# Varying a minibinder against a calcineurin-like phosphoesterase

The target is a bacterial calcineurin-like phosphoesterase domain-containing protein.

Target sequence: MTPTVPEGEVVYAIGDIHGRTDLLSALLALIAQDAARSDHSKKTLVFLGDYVDRGPDSRGVIDMLSRGPLDGSKRIVLKGNHEQFLLDFLNDPGCLDSWCRNGGEPTLASYGVDIDRLERIGARRGWREAFMAALPPTHLRFLESLELTCVVGDYVFVHAGLRPGVPLAAQVADDLLWIRHEFLEAQEPFGKIVVHGHTPGDKPVVRTNRIGIDTGAVFTGCLTALRLANGTRDFLQTDG

Starting binder, 67 residues: MERKELISIFDFHVKPEKKIIKEVGDSKIYPALDDILNIFYQRIENNENLTEEEKKELKEEFKEKIK

Predicted starting complex, target first:
Amino acid sequence: MTPTVPEGEVVYAIGDIHGRTDLLSALLALIAQDAARSDHSKKTLVFLGDYVDRGPDSRGVIDMLSRGPLDGSKRIVLKGNHEQFLLDFLNDPGCLDSWCRNGGEPTLASYGVDIDRLERIGARRGWREAFMAALPPTHLRFLESLELTCVVGDYVFVHAGLRPGVPLAAQVADDLLWIRHEFLEAQEPFGKIVVHGHTPGDKPVVRTNRIGIDTGAVFTGCLTALRLANGTRDFLQTDG
Amino acid sequence: MERKELISIFDFHVKPEKKIIKEVGDSKIYPALDDILNIFYQRIENNENLTEEEKKELKEEFKEKIK
């Protein structure tokens, strides 16, 4: 049987954004135009995580996403491994080096944290305090509220993927945020079609058991949304 | 995309990531460098302006650049 979302619903899943407010704005406009072309009783946007790091405007992406939708659509915001790096740093300043190796410095800079000055005065603990002072409470609440998975119809949405052979209810957060090869290479069904980001490619990947929509927007300029309606699948993409 | 542009865009993304590795220490494979390489392998493979020989040469060149 063809995988479906519930009748009358449309779902748009959005891949890894990594601080590209320009691309997010453009893609949301494409989604709005697309949604206006047909009647739907319910419109859901699912953001797959990795809103921060690498790109220039992580603060801006969080600001855009933390303000609820104005058009009556439902918004589901999933956690990516990069949001987990950020949250770990807030709880443990010793996580700074690991986060920076994964592109955290541009995130700090987007919140006005003067990395060069703090380095010059040797204030290793000052990075966390400066970031905490700059982080709006609304942004912190947003980041702490991120979900790990969601299900709509025959689809499950997750940042990275699922561990093969493990029921959805038994999946552990580390796999949901980090899995690659074990998931990407699995040929067995997961019971639902897995829509995911995390592992980028130049184009979307469609398999019988999964759809990958991380098109490496921060590097390629191509931010991808997957549109699901009435058993059809379409892609909307920013110009690269 | 022309070969020259592809190289330029690749170098633009690799240079900052290699700087980060140098500054915070070595050893760990940086996911960003692997991600960049994989994306560009696919971009090379799908490029209509490159011969099969040029695709092979460019892939090898990019692999060396991230070492």

All structures and binding changes described here are computed predictions, not observations.

## Helix 2 and the target's loops

Q: Would one expect a binder variant with Pro31 to Lys, Ile36 to Leu and Gln42 to Met to bind less well than its parent, the starting design?

A: Yes, much weaker binding is predicted. In the parent, Ile36 rests on the target's Phe219, and Gln42 hydrogen-bonds to the backbone of the target's Asp202, which methionine's side chain cannot do. The variant has no reliable modelled placement, so the cause stays open.

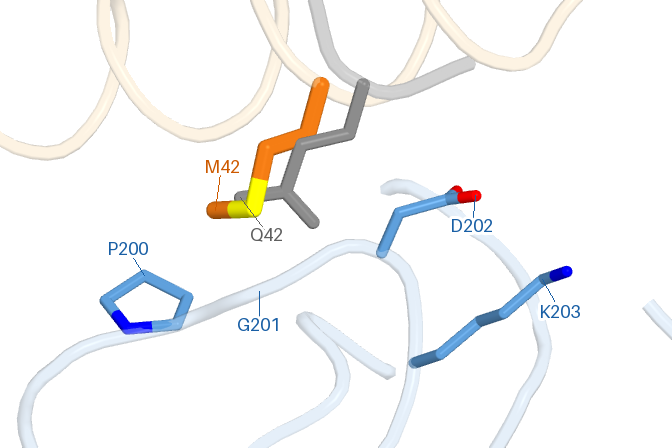
Gln42 to Met beside Gly201 and Asp202, with the old side chain gray, the new one orange and target residues blue. Throughout, dashed lines are the polar contacts of just the one model drawn; only those that persist from model to model count as bonds in the text.

Q: If Ile36 to Phe and Gln42 to Glu went in, would the complex be more or less stable?

A: Less stable, by prediction. Phenylalanine needs more room against the target's Phe219, and glutamate brings negative charge near its Asp202. Either could be costly, but the placement is too uncertain to tell.

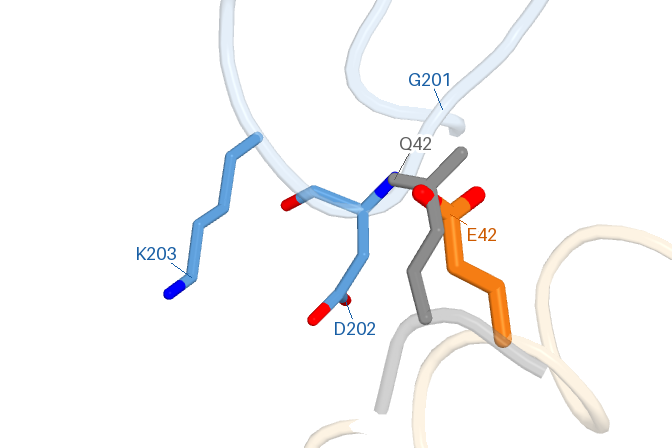
Gln42 to Glu near the target's Gly201, Asp202 and Lys203.

Q: How would Ile39 to Leu and Asn46 to Leu change the interaction?

A: They are predicted to weaken it. The parent's Ile39 lies against the target's Pro200, Gly201, Asp202 and Thr220, while Asn46 only grazes its Lys203. Leucine's different branching may fit poorly at 39, though again there is no trustworthy structure to check.

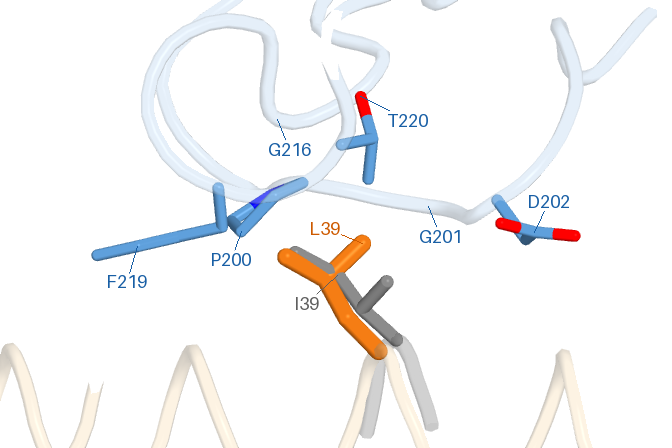
Ile39 to Leu near the target's Pro200, Gly201, Asp202 and Thr220.

## The binder's loop and its flanking helices

Q: Do Ser27 to Gly, Tyr30 to Ser and Ile39 to Val help, hurt or make no difference?

A: They help greatly in the prediction, and this variant becomes the parent. Neither loop position touched the target steadily before, and Ser30 now just brushes its Arg101. The smaller Val39 keeps only the target's Pro200 and Gly201. Elsewhere, the binder's Asp26 gains a salt bridge to Arg101, and its Asn46 a hydrogen bond to Asp202. The binder may be settling more comfortably, but no single substitution can be credited.

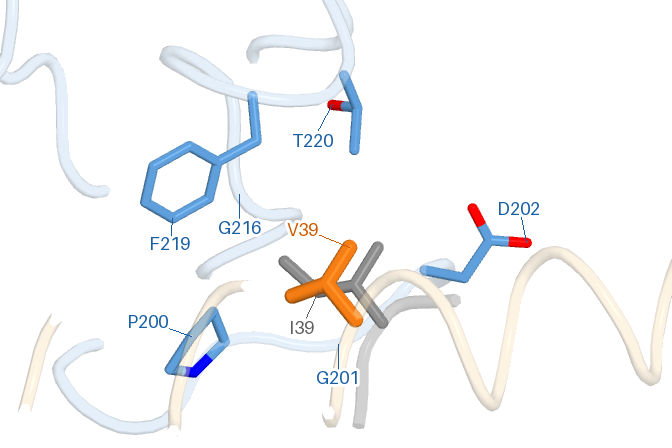
Ile39 to Val near the target's Pro200, Gly201, Phe219 and Thr220.

Q: Is a variant with Val24 to Tyr and Ile29 to Gly expected to bind less well than this parent?

A: No, better binding is predicted, and both are carried forward. Val24, in helix 1, hardly reached the target's Arg101. Tyrosine spreads over the target's Asp97, Cys100, Arg101 and Glu105, hydrogen-bonding to Glu105 and, through its backbone, to Arg101. The binder's Ile20 and Asp26 also settle against Arg101. A ring with a polar tip seems suited to this charged helical surface, though Gly29, without steady contact itself, may contribute.

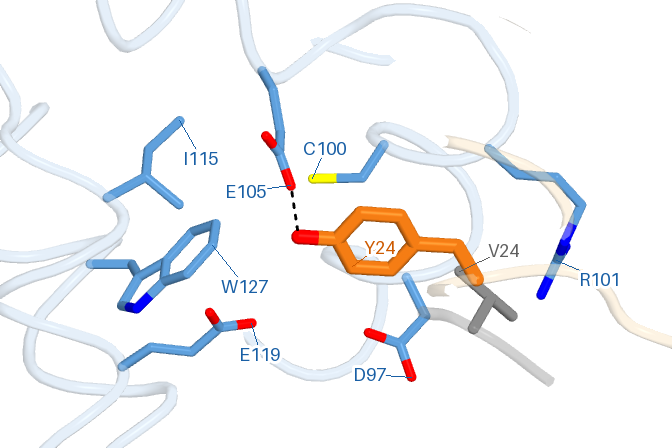
Val24 to Tyr beside the target's Asp97, Cys100, Arg101 and Glu105.

## Helix 2's polar face and the Arg101 patch

Q: With Asp35 to Glu, Asn38 to Asp and Gln42 to Ala, is the complex more or less stable?

A: Much less stable, as modelled. Glu35 keeps the salt bridge to the target's Arg180 and adds one to its Arg54. However, the binder's Asn38 and Gln42 had hydrogen-bonded to the backbone at Pro200 and Asp202, and both bonds vanish. Neither aspartate nor alanine has an amide side chain to donate them, which may outweigh the extra charge pair.

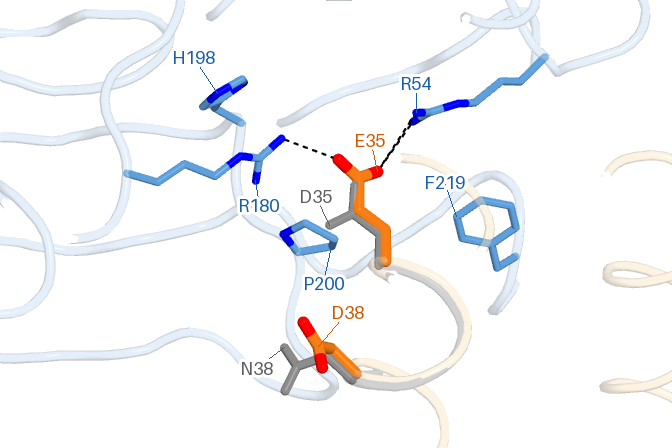
Asp35 to Glu and Asn38 to Asp near the target's Arg54, Arg180 and Pro200.

Q: What would Ile20 to Tyr and Arg43 to Tyr do to the interaction?

A: They are expected to weaken it greatly. In the parent, Ile20 leans on the target's Arg101, while Arg43 forms a salt bridge with the target's Asp202 and a hydrogen bond to its Thr220 backbone. Tyrosine cannot supply that charge, although the variant's position is too uncertain to show what happens.

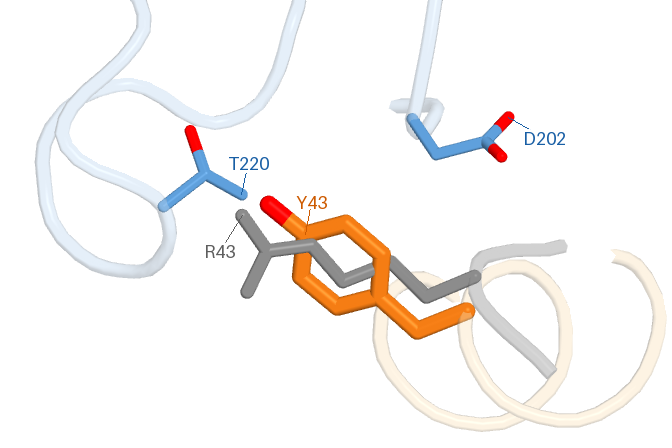
Arg43 to Tyr beside the target's Asp202 and Thr220.

Q: How does Asp26 to Gly with Arg43 to Tyr rate: helpful, harmful or neutral?

A: Very harmful to predicted binding. Tyr43 still lies against the target's Asp202 and Thr220 but makes neither of arginine's polar links. Gly26 gives up the salt bridge to the target's Arg101, and the binder's Tyr24 loses its backbone bond there. Both Tyr43 variants fare badly, suggesting that arginine matters, though neither tests it alone.

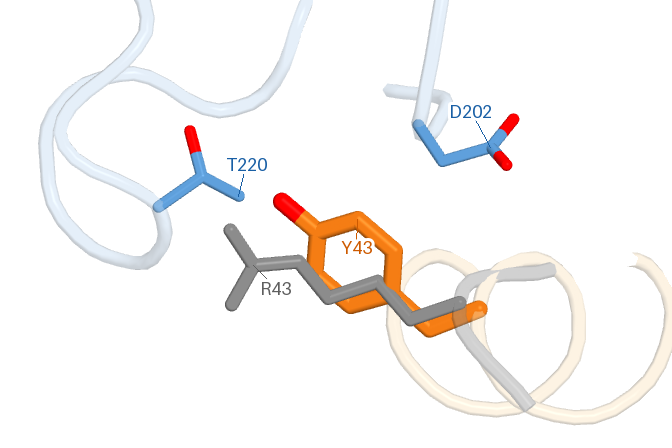
Arg43 to Tyr, with the target's Asp202 and Thr220.

Q: Is a variant with Tyr24 to Asp and Asp26 to Asn predicted to bind less well than the parent?

A: Yes, weaker binding is predicted. Asp24 forms its own salt bridge to the target's Arg101, but the ring's broad contact and hydrogen bonds are gone, and neutral Asn26 scarcely meets that arginine. Relocating the charge apparently cannot make up for the lost surface.

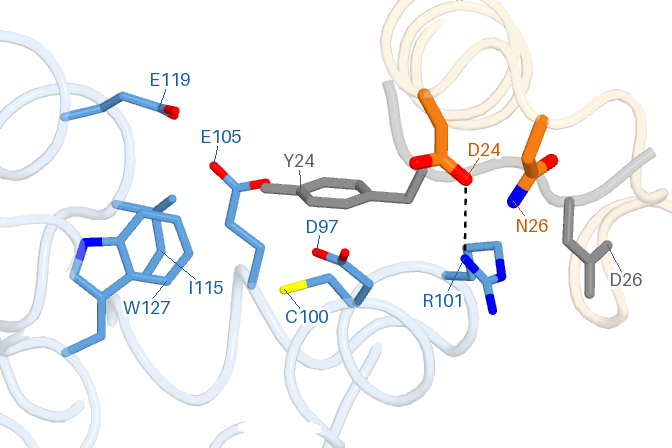
Tyr24 to Asp and Asp26 to Asn near the target's Asp97, Arg101 and Glu105.

## Around the start of helix 2

Q: If Gly25 to Trp and Ala32 to Gln went in, would the complex gain or lose stability?

A: It is predicted to lose a great deal. Gln32 leans on the target's Arg54, which alanine only skimmed, but Trp25 finds no lasting partner. The binder's Ile20 comes off Arg101, and its Tyr24 off Asp97. Perhaps the loop needs glycine's flexibility at 25 to position these neighbours.

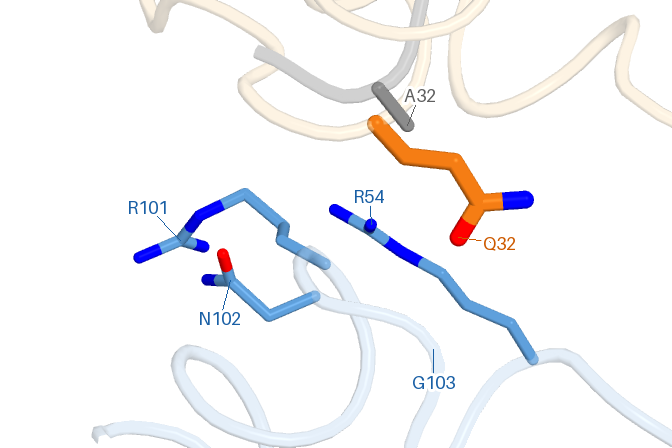
Ala32 to Gln near the target's Arg54, Arg101 and Asn102.

Q: How would His13 to Phe, Pro31 to Glu and Ala32 to Tyr alter the interaction?

A: Predicted binding stays about the same, and the parent is kept. Tyr32 reaches the target's Arg54 and Phe219, Glu31 meets its Arg180, and the binder's Val39 and Phe40 close onto Phe219. Phe13 still touches Phe219 but loses histidine's hydrogen bond to that residue's backbone, and the binder's Asn38 and Asn46 lose their hydrogen bonds too. Gains and losses may cancel.

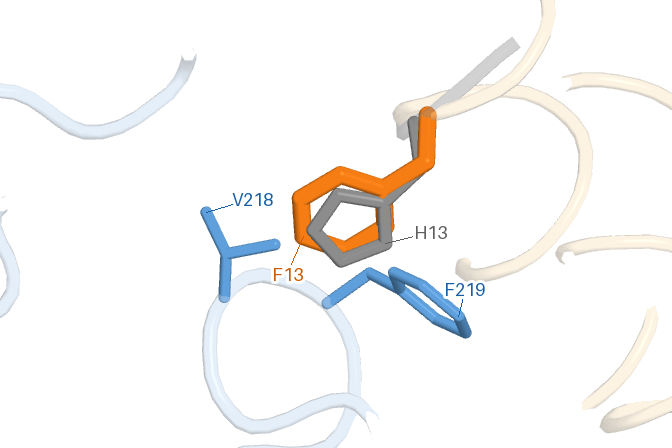
His13 to Phe beside the target's Val218 and Phe219.

Q: Are Glu23 to Lys and Ala32 to Tyr a help, a hindrance or neutral?

A: A help, by prediction, giving the new parent. The binder's Glu23 sat near the like-charged Glu105 of the target, whereas lysine forms salt bridges with both Glu105 and Glu119. Tyr32 covers the target's Arg54, Val218 and Phe219. As in the previous variant, the binder's Val39 and Phe40 gain contact while Asn38 and Asn46 lose their hydrogen bonds. Turning repulsion into attraction plausibly helps, but Lys23 is never tested alone.

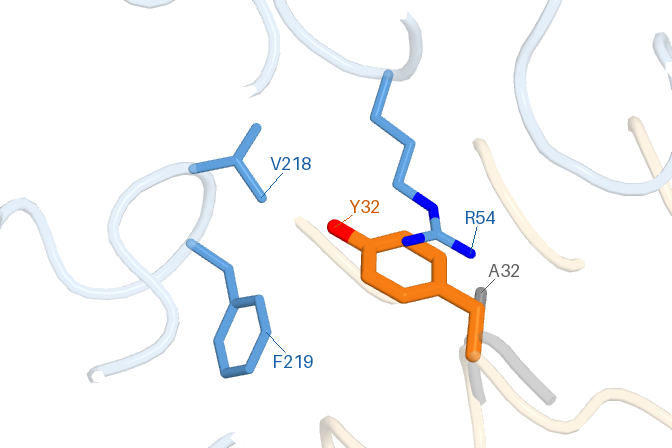
Ala32 to Tyr beside the target's Arg54, Val218 and Phe219.

Q: Is a variant with His13 to Phe, Lys28 to Glu and Pro31 to Glu expected to bind less well than this parent?

A: Yes, weaker binding is expected. Pro31 had no steady contact, whereas Glu31 forms salt bridges to the target's Arg54 and Arg180 and hydrogen bonds to its Asn81, His82 and Asn102. Yet the binder's Asp26 lets go of Arg101, which Glu28 only brushes, and Phe13 again lacks histidine's hydrogen bond. Confining a charge among polar groups costs it water, which may offset the new bonds.

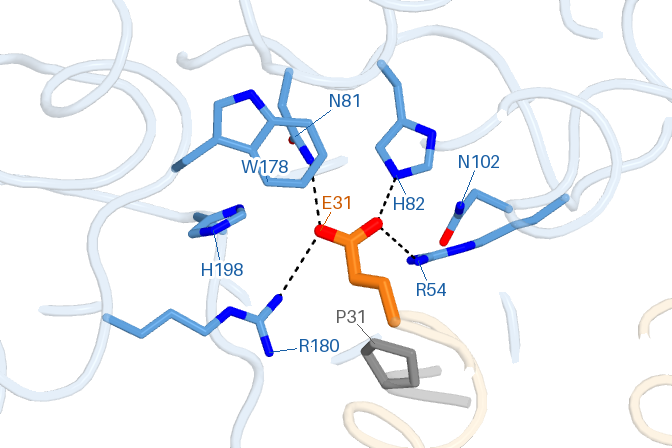
Pro31 to Glu among the target's Arg54, Asn81, His82, Asn102 and Arg180.

Q: With only Lys28 to Glu and Pro31 to Glu, is the complex more or less stable than the parent's?

A: Less stable in the model, so the pair is unfavorable even with the binder's His13 intact. Glu31 pairs with the target's Arg180, but the binder's Asp26 again loses Arg101. Extra negative charge at 28, or losing proline's rigidity at 31, may unsettle the loop.

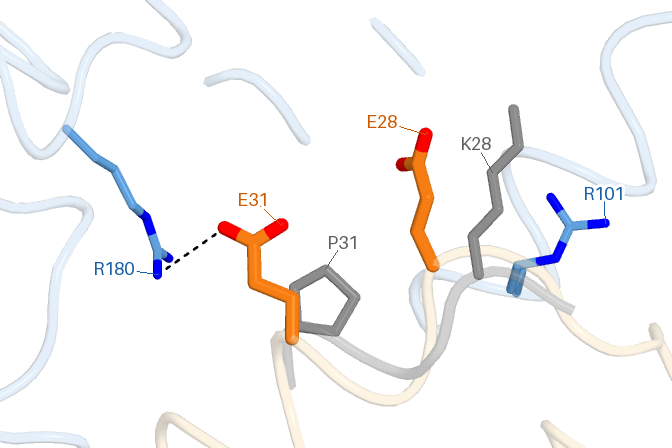
Pro31 to Glu and Lys28 to Glu near the target's Arg101 and Arg180.

## Packing along both helices

Q: How would Ile20 to Tyr, Tyr24 to Trp and Gln42 to His change the interaction?

A: They are predicted to weaken it sharply. The binder shifts, with Tyr20 moving onto the target's Cys100 and Glu105, and Trp24 leaving tyrosine's site for Glu119. The binder's Lys23 loses both salt bridges, and His42 lacks glutamine's hydrogen bond to the target's Asp202. The larger rings may crowd helix 1 out of place.

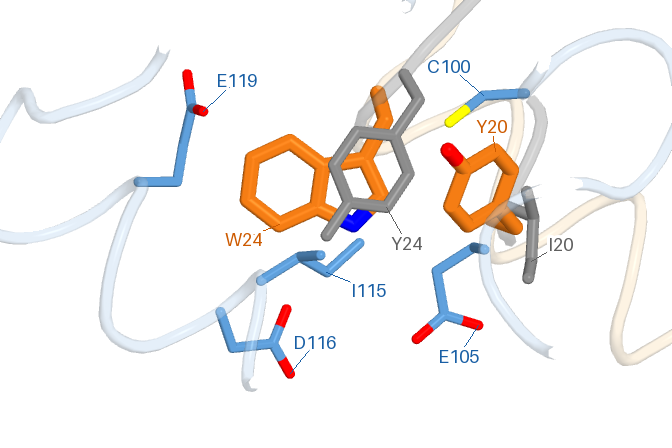
Tyr24 to Trp and Ile20 to Tyr near the target's Cys100, Glu105 and Glu119, with the old binder overlaid on the new pose.

Q: Do Tyr24 to Thr and Val39 to Ile help, hurt or leave things unchanged?

A: They hurt badly in the prediction. Thr24 barely reaches the target's Asp97 and Arg101, and the binder's Lys23 loses its bridge to Glu119. Ile39 touches the same target residues as valine, though the binder's Arg43 no longer rests on Thr220. Losing the tyrosine seems the likelier cause.

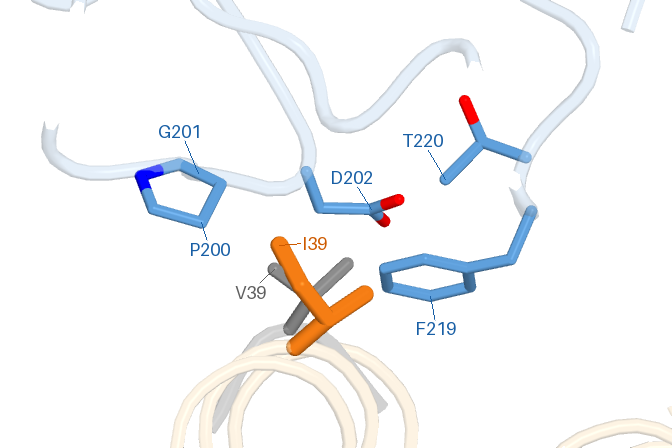
Val39 to Ile beside the target's Pro200, Gly201, Asp202 and Phe219.

## The whole interface

The best design is the parent that gained Lys23 and Tyr32. It also carries Tyr24, Gly27, Gly29, Ser30 and Val39, has a confidently modelled interface, and is predicted to bind far better than the start.

Final binder: MERKELISIFDFHVKPEKKIIKKYGDGKGSPYLDDILNVFYQRIENNENLTEEEKKELKEEFKEKIK

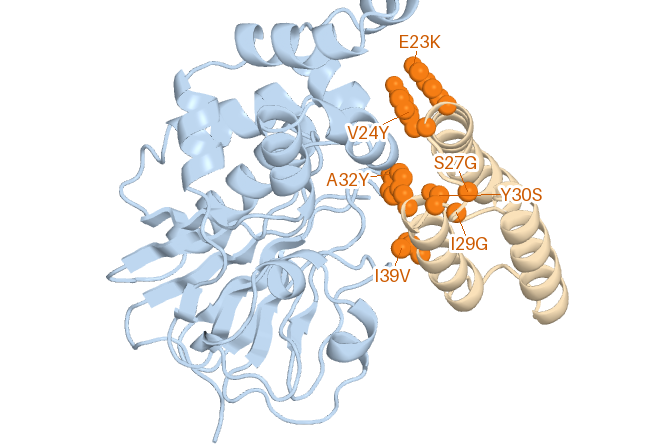
The final complex, with the target pale blue, the binder pale orange and side chains that differ from the start as orange spheres.

Against the target's helical patch, the predictions favor a binder with tyrosine at 24, lysine at 23 facing Glu105 and Glu119, and Ile20 and Asp26 against Arg101. Around the target's Phe219, they favor the binder's hydrogen-bonding His13 and packing from Tyr32, Ile36, Val39 and Phe40. The binder's Asp35 supplies a negative charge for the target's Arg180, while its Gln42 and Arg43 offer a hydrogen-bond donor and a positive charge to Asp202.

Since substitutions always come in groups, the cautions are inferences. The predictions argue against replacing the binder's Tyr24, Gln42 or Arg43, removing the charge at 26, putting large rings at 20 or 25, and adding glutamates at 28 and 31 together. They do not favor a new salt bridge bought at the cost of established packing and hydrogen bonds.